The target is a Myb/SANT-like DNA-binding domain-containing protein from the fungus Rhizophagus irregularis. Its site is a largely helical surface, where a hydrophobic patch is bordered by polar side chains, arginines and an acidic loop.

Target sequence: MAALVPFVPPPPPPFQWTINAARQLIAERRNLHQQFERIANRHHVNAWTIIANRVFAATGFAATSRQCSTKWNTLKRGYENLSRIINNNDDDILIISPNSFNRACFANMNDEFWLQTGNYY

Starting minibinder, 68 residues: STPKQRRKLRMIIDLEFKIAAVDMNIKRLEARLKADGGKSQKDKDRVAALKKNKVKLEARLAEVEAMP

Backbone model:
Amino acid sequence: MAALVPFVPPPPPPFQWTINAARQLIAERRNLHQQFERIANRHHVNAWTIIANRVFAATGFAATSRQCSTKWNTLKRGYENLSRIINNNDDDILIISPNSFNRACFANMNDEFWLQTGNYY
Amino acid sequence: STPKQRRKLRMIIDLEFKIAAVDMNIKRLEARLKADGGKSQKDKDRVAALKKNKVKLEARLAEVEAMP
Repeated sequence: MAALVPFVPPPPPPFQWTINAARQLIAERRNLHQQFERIANRHHVNAWTIIANRVFAATGFAATSRQCSTKWNTLKRGYENLSRIINNNDDDILIISPNSFNRACFANMNDEFWLQTGNYY
Repeated sequence: STPKQRRKLRMIIDLEFKIAAVDMNIKRLEARLKADGGKSQKDKDRVAALKKNKVKLEARLAEVEAMP
């Protein structure tokens, strides 16, 4: 009596942000920055839900509020790392970043809006 | 998208990054000049060089954007 080998479906592809969706995420987070400053931290999930819905409406990219907030933190870290490298090498020597995704988002984050208090959209 | 369109996009992304990085350096040096009352001739010369480089990068970006 031979045991049948059960079918194991392939794993789903990993969740991956597109550059276009990440750029939209940055724009929507910018649009709500003053709300993030005004509301208590326990309510930030509500703002991230709005952002997730707006990213989907603009790009078709479906991400949860948690996926959006996690990606935003990753984008901030990537921007801050590139900014540090650039500030330490300030002339015609531009360091090629090993993460081209962060390079694609750098210009979109160069206003550093999340570091500013009371700024307009 | 075609391989040609993907190469064009990569060139645009690279140039946009370089322009933003040059802008960051200009902003840092201009803030330093404001703080010292505009006294550093070295910083003034550096800002002028960076602004000239930015103009070249912007011209290149426009050329790439116009490619078929």

At the start, the binder's first helix lays Ile13, Phe17, Ala20, Ala21 and Met24 across the patch. Binder Glu16 pairs with target Arg23, while binder Asn25, Arg28 and Arg46 meet the acidic loop.

All structures and binding effects described here are computed rather than measured. Each candidate makes substitutions in the best binder so far, called the parent, and is compared with it.

## Candidate 1: N25K

The binder is modified through N25K, and its predicted affinity rises. Binder Asn25, on the first helix, rests against target Asp90 and hydrogen-bonds to its backbone. Lysine instead lies against target Ile86 and bonds to the backbone of Asn89. Binder Met24 also gains contact with target Asn87, while binder Arg46 loses its salt bridge to target Asp91. Lysine's long chain plausibly suits this border between patch and loop. This candidate becomes the parent.

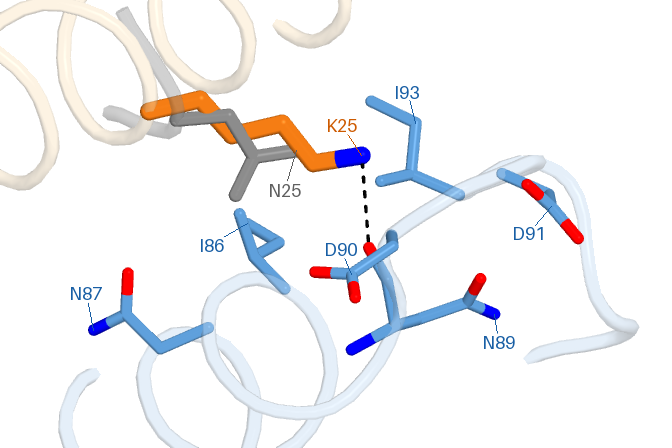
N25K near target Ile86, Asn89 and Asp90, with the old side chain gray, the new one orange and target residues blue. Only one of the repeated predictions is pictured each time, with dashes for its possible hydrogen bonds; the text follows the consensus of the predictions, so the two can differ.

## Candidate 2: E30Q

Per the model, E30Q probably leaves recognition of the target intact. Neither side chain makes a lasting target contact from this first-helix position, which may be why the charge matters little. Binder Lys18 picks up contact with target Ile93, but the parent stays.

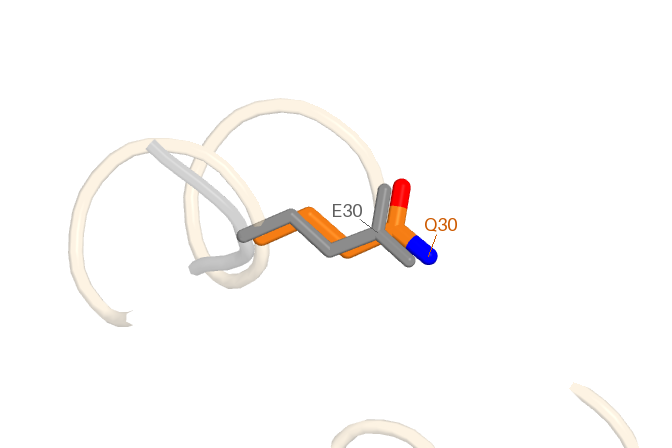
E30Q, with no target residue near enough to draw.

## Candidate 3: M24H

When M24H is introduced into the parent, computed binding is essentially unchanged. Binder Met24 nestles among target Tyr79, Ser83, Ile86, Asn87 and Phe106. Histidine still touches Ser83 and Phe106, and hydrogen-bonds to target Tyr79, Ser83, Asn87 and Asn110. These bonds may only repay the cost of taking polar groups out of water. Methionine is retained.

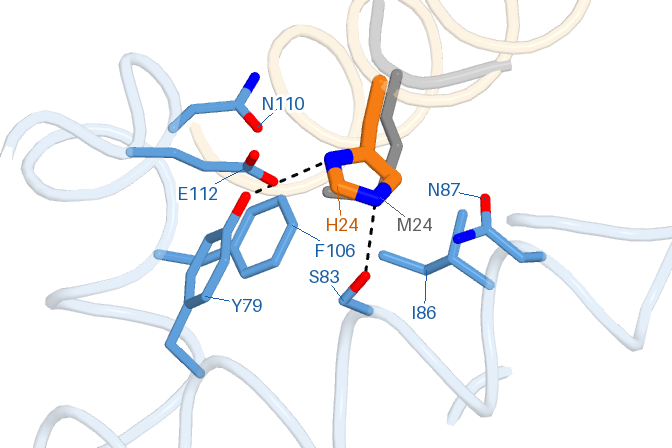
M24H among target Tyr79, Ser83, Asn87, Phe106 and Asn110.

## Candidate 4: E16Q

The binder with E16Q is predicted to match the parent. The salt bridge to target Arg23 becomes a hydrogen bond, and binder Phe17 loses contact with target Leu82. A neutral polar partner apparently serves the arginine about as well. The substitution is not kept.

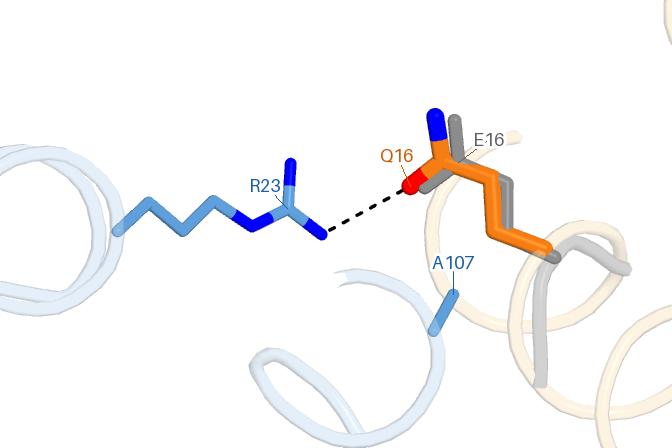
E16Q beside target Arg23 and Ala107.

## Candidate 5: D14F, F17Y, R28Q

With D14F, F17Y and R28Q, predicted affinity falls sharply. In the parent, Asp14 has no stable partner, Phe17 sits among target Leu82, Ile86, Arg103 and Phe106, and binder Arg28 lies against target Asn87. The candidate cannot be placed reliably on the target, so contacts cannot explain the loss. The parent stays.

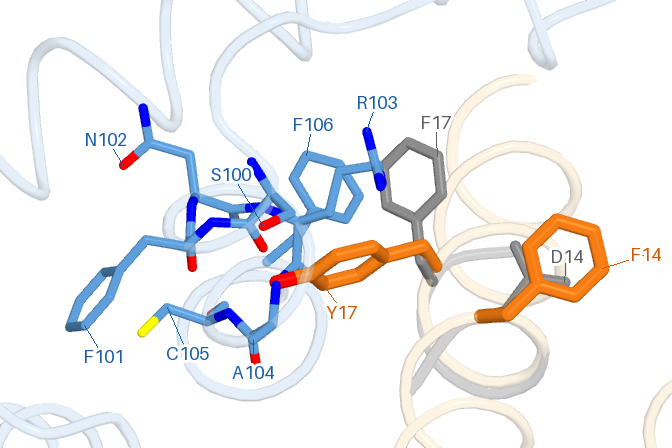
F17Y and D14F, laid onto the parent's pose, near target Arg103, Ala104 and Phe106.

## Candidate 6: F17L, A20S, D23L

Per the model, combining F17L, A20S and D23L probably impairs recognition severely. Binder Leu17 keeps target Arg103 and Phe106 but no longer reaches Leu82 or Ile86. Binder Ser20 stays against target Phe106 and Ala107 but lacks alanine's backbone hydrogen bond to Asn110, which binder residue 23 only grazes in either form. Thinner hydrophobic packing may contribute, though no substitution is isolated. None is kept.

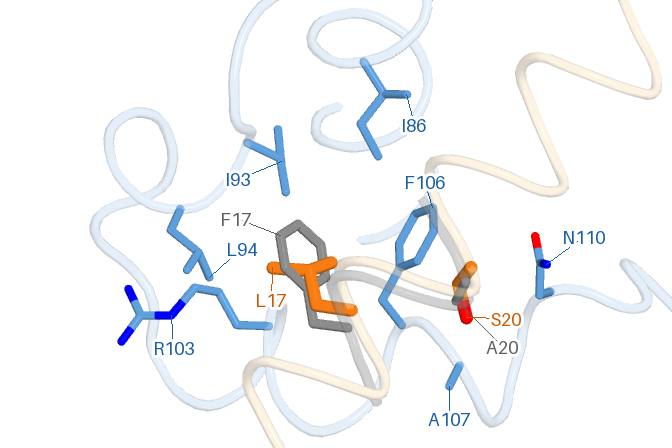
F17L and A20S near target Ile86, Arg103, Phe106 and Asn110.

## Candidate 7: I13E, F17I, R28H

When I13E, F17I and R28H enter the parent, modelled binding is greatly weakened. The binder docks differently: its residue 13 leaves target Ala104 for a salt bridge with Arg103, its Ile17 touches only target Pro98 and Arg103, and its residue 28 moves from target Asn87 to Asn110 and Asp111. The new contacts seem a poor exchange for the original hydrophobic fit, and the parent stays.

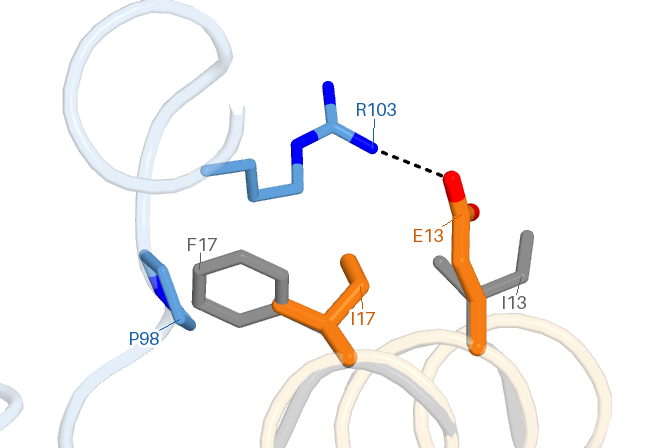
F17I and I13E near target Pro98 and Arg103, with the parent laid onto the new pose.

## Candidate 8: I13G

The binder with I13G is expected to underperform the parent. Contact with target Ala104 disappears, as does the salt bridge from binder Glu16 to target Arg23. Glycine offers no side chain for packing and tends to loosen helices, and either could explain the loss. Isoleucine remains.

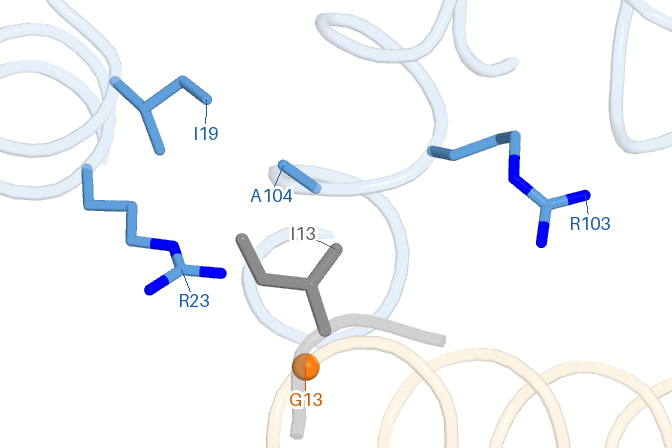
I13G near target Ile19, Arg23 and Ala104.

## Candidate 9: R28K

The binder is altered by R28K, and its predicted affinity holds steady. Lysine lies against target Asn87 as arginine does, adding a hydrogen bond to its backbone. Either long, positive side chain appears adequate, and arginine stays.

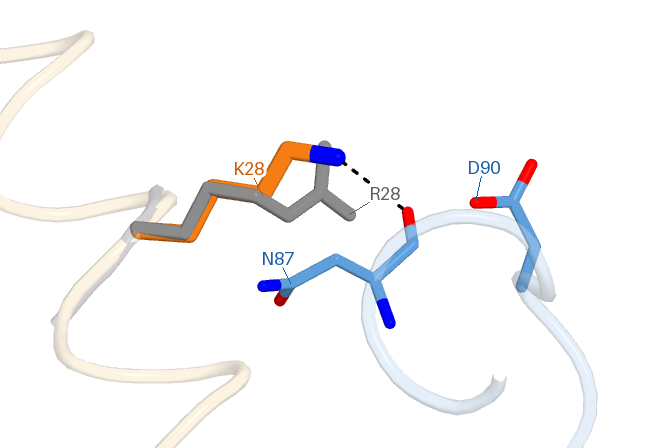
R28K beside target Asn87 and Asp90.

## Candidate 10: F17Y

In the model, F17Y probably preserves recognition. The ring keeps its contacts with target Leu82, Ile86, Arg103 and Phe106, and the hydroxyl bonds to the backbone of target Ile95 without evident benefit. Tyrosine alone therefore seems unable to explain candidate 5. Phenylalanine is retained.

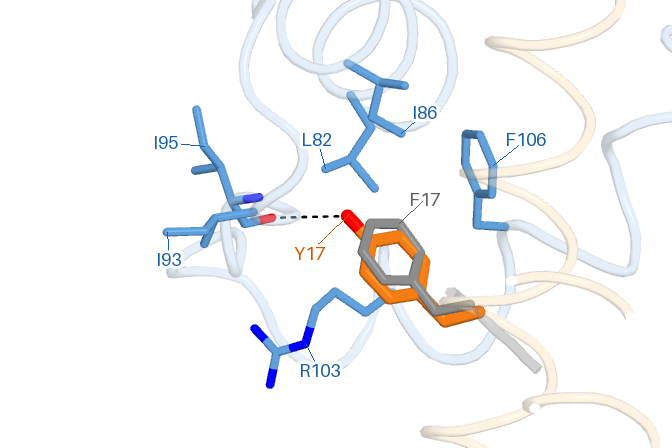
F17Y among target Leu82, Ile86, Ile95, Arg103 and Phe106.

## Candidate 11: A21L

When A21L is introduced, predicted binding weakens. Binder Ala21 fits against target Ile86 and Ile93, whereas leucine touches only Ile86, and binder Phe17 loses its own contact with that residue. Salt bridges appear from binder Asp14 and Arg32 to target Arg103 and Asp90, respectively, but apparently do not compensate. The extra bulk may shift the helix on the patch, and alanine stays.

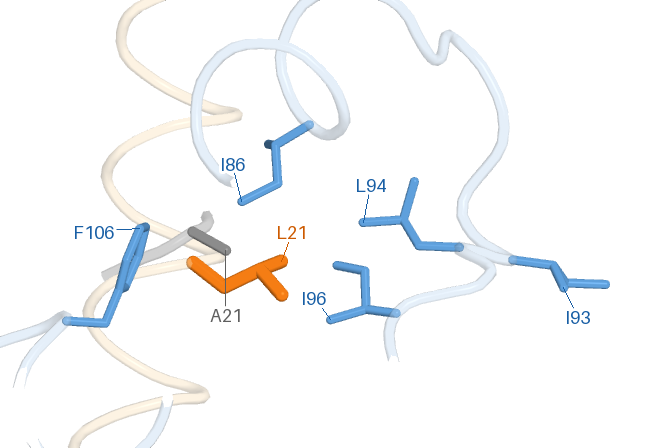
A21L near target Ile86, Ile93 and Leu94.

## Candidate 12: A20H

The binder with A20H is predicted to fall far short of the parent. Histidine contacts target Phe106, Ala107 and Asn110 and hydrogen-bonds to Tyr79, while binder Asp14 pairs with target Arg103. However, the backbone hydrogen bond to target Asn110 is gone. Alanine, which is retained, probably permits a close approach that a ring obstructs.

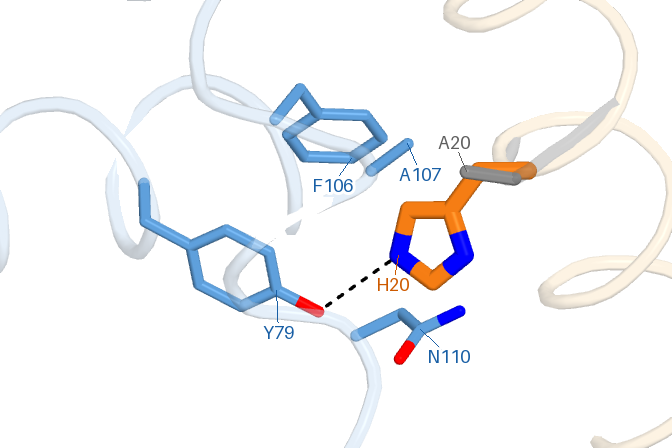
A20H among target Tyr79, Phe106, Ala107 and Asn110.

## Candidate 13: I13R, K18E, A21I

The binder receives I13R, K18E and A21I, and its computed affinity falls. Its residue 13 moves from target Ala104 to Ile19, bringing a positive charge close to Arg23. Binder residues 18 and 21 lose target Leu94 and Ile93, respectively. As with A21L, binder Phe17 parts from target Ile86, and binder Lys25 also loses its bond to target Asn89.

Repulsion and crowding may together outweigh new salt bridges from binder Asp14 and Arg46 to target Arg103 and Asp92. The parent stays.

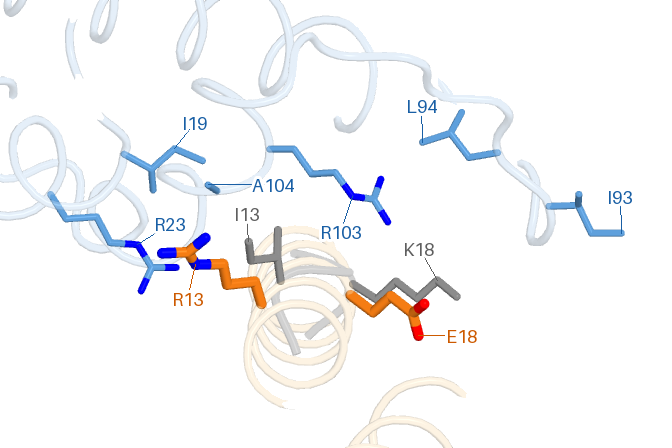
I13R and K18E near target Ile19, Arg23, Leu94 and Ala104.

## Candidate 14: M24L, K27R, K52A

Per the model, M24L, K27R and K52A together probably enhance recognition. Binder Leu24 keeps target Ser83, Ile86 and Asn87 while giving up Tyr79 and Phe106. Where binder Lys27 has no lasting partner, arginine bonds to the backbone of target Asn110 and forms a salt bridge with Glu112, which binder Arg28 now also engages. Position 52, on the binder's second helix, makes no stable contact either way.

The new polar network is a plausible source of the gain, although the substitutions are not tested separately. All three pass into the new parent.

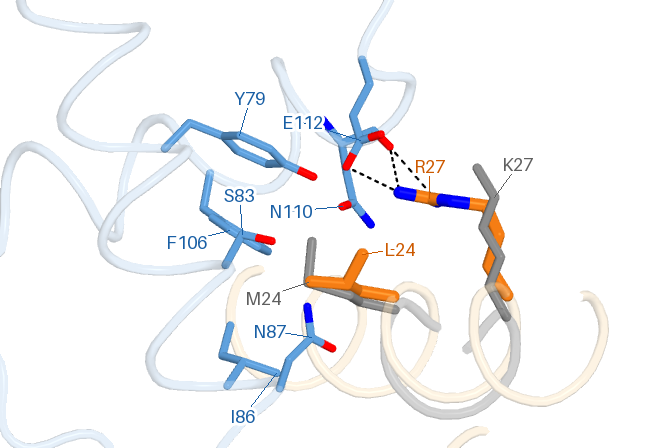
M24L and K27R near target Ser83, Ile86, Asn110 and Glu112.

## Candidate 15: R27Y

When R27Y is introduced into this parent, predicted binding is much weaker. Tyrosine holds neither target Asn110 nor Glu112, and binder Ala20 loses its packing against Asn110 too. This supports a role for arginine's charge and hydrogen-bond donors, and arginine is kept.

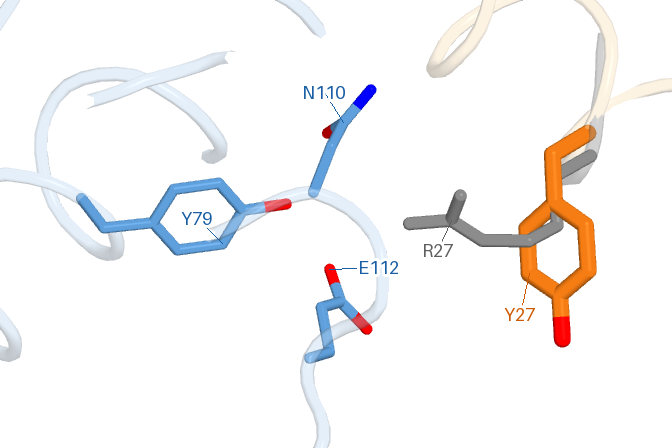
R27Y near target Tyr79, Asn110 and Glu112.

## Candidate 16: A21S, L24A, R28E

The binder with A21S, L24A and R28E is expected to trail the parent by a wide margin. Its Ser21 loses target Ile93, its Ala24 only brushes the surface, and its Lys25 slips off target Ile86. Binder Glu28 still touches target Asn87 but cannot pair with Glu112. Lost packing and reversed charge may both contribute, and nothing is carried forward.

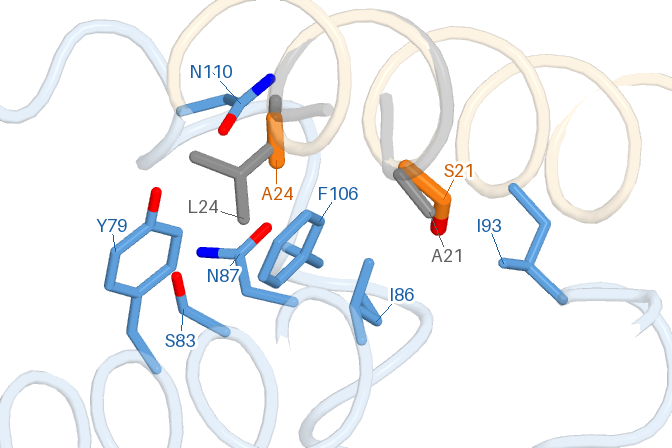
L24A and A21S near target Ser83, Ile86, Asn87 and Ile93.

## Candidate 17: E16L

The binder is modified through E16L, and its predicted affinity drops. Leucine gives up the salt bridge to target Arg23 and scarcely reaches Ala107, while binder Arg28 loses target Glu112. Since glutamine is tolerated in the earlier parent, the likely need is a polar partner for Arg23, charged or not. Glutamate stays.

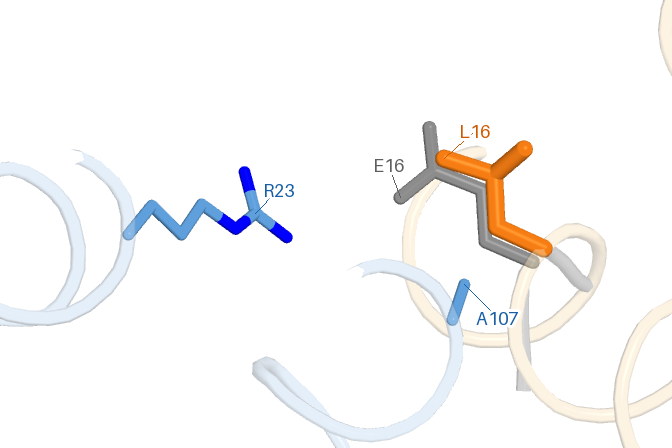
E16L beside target Arg23 and Ala107.

## Candidate 18: A20L, R27Y, R46I

According to the model, A20L, R27Y and R46I together probably damage recognition badly. In the parent, Ala20 and Arg27 both bond to target Asn110, and binder Arg46 reaches from the second helix to the backbone of target Asp90. No dependable arrangement emerges for the candidate, so its contacts are unknown. R27Y is costly alone and bulk at position 20 is suspect, but the effect of R46I cannot be separated. The parent stays.

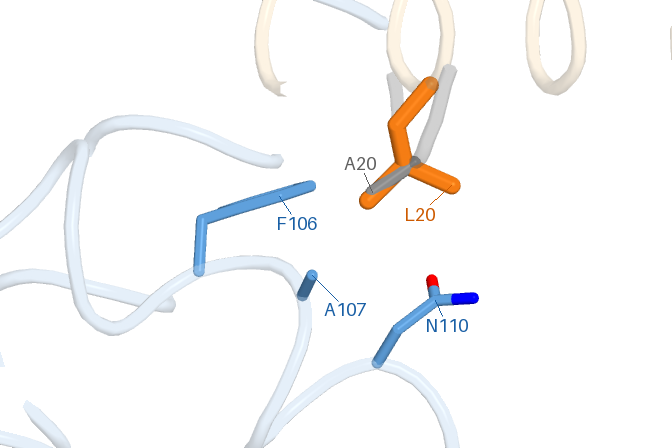
A20L near target Phe106, Ala107 and Asn110.

## Candidate 19: L24F

When L24F is introduced, computed binding stays about the same. Phenylalanine keeps target Ser83 and Ile86 and trades Asn87 for Phe106, while binder Arg28 loses target Asn87 and Glu112. The gains and losses may cancel, and leucine is retained.

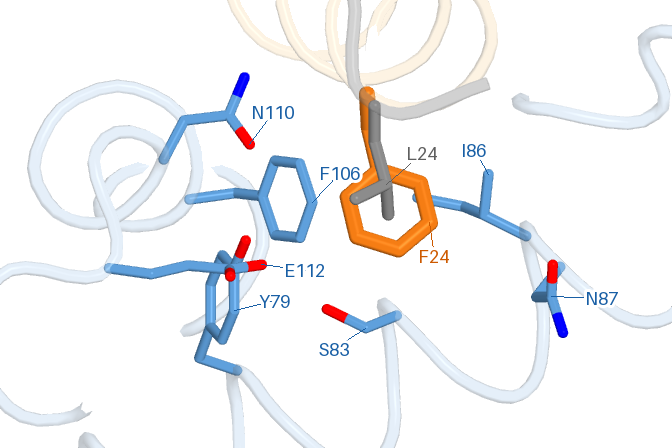
L24F among target Ser83, Ile86, Asn87 and Phe106.

## What the target wants from a binder

The best design is candidate 14, which carries M24L, N25K, K27R and K52A. It is predicted to bind far better than the starting design, with a confidently modelled interface.

Final sequence: STPKQRRKLRMIIDLEFKIAAVDLKIRRLEARLKADGGKSQKDKDRVAALKANKVKLEARLAEVEAMP

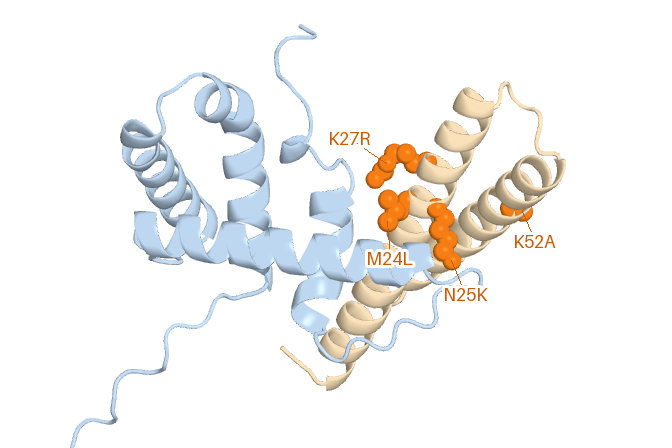
The final complex, with the target pale blue, the binder pale orange and side chains that differ from the start as orange spheres.

The predictions favor a binder helix whose hydrophobic face combines large and small side chains. Isoleucine suits position 13, and an aromatic ring at 17, phenylalanine or tyrosine, covers the patch around target Ile86 and Phe106. Binder positions 20 and 21 do best with alanine. Position 24 is more permissive, accommodating methionine, histidine, leucine or phenylalanine.

Around that face, they favor glutamate or glutamine at binder position 16 for target Arg23, lysine at 25 for the backbone of the target's acidic loop, and arginine at 27 for target Asn110 and Glu112. A long, positive side chain fits at binder position 28, although other kinds appear only in combined substitutions.

They disfavor bulk at binder positions 20 and 21, glycine at 13, leucine at 16 and tyrosine at 27. Extra hydrogen bonds and salt bridges do not in themselves improve predicted binding, particularly when they come at the expense of the helix's close fit.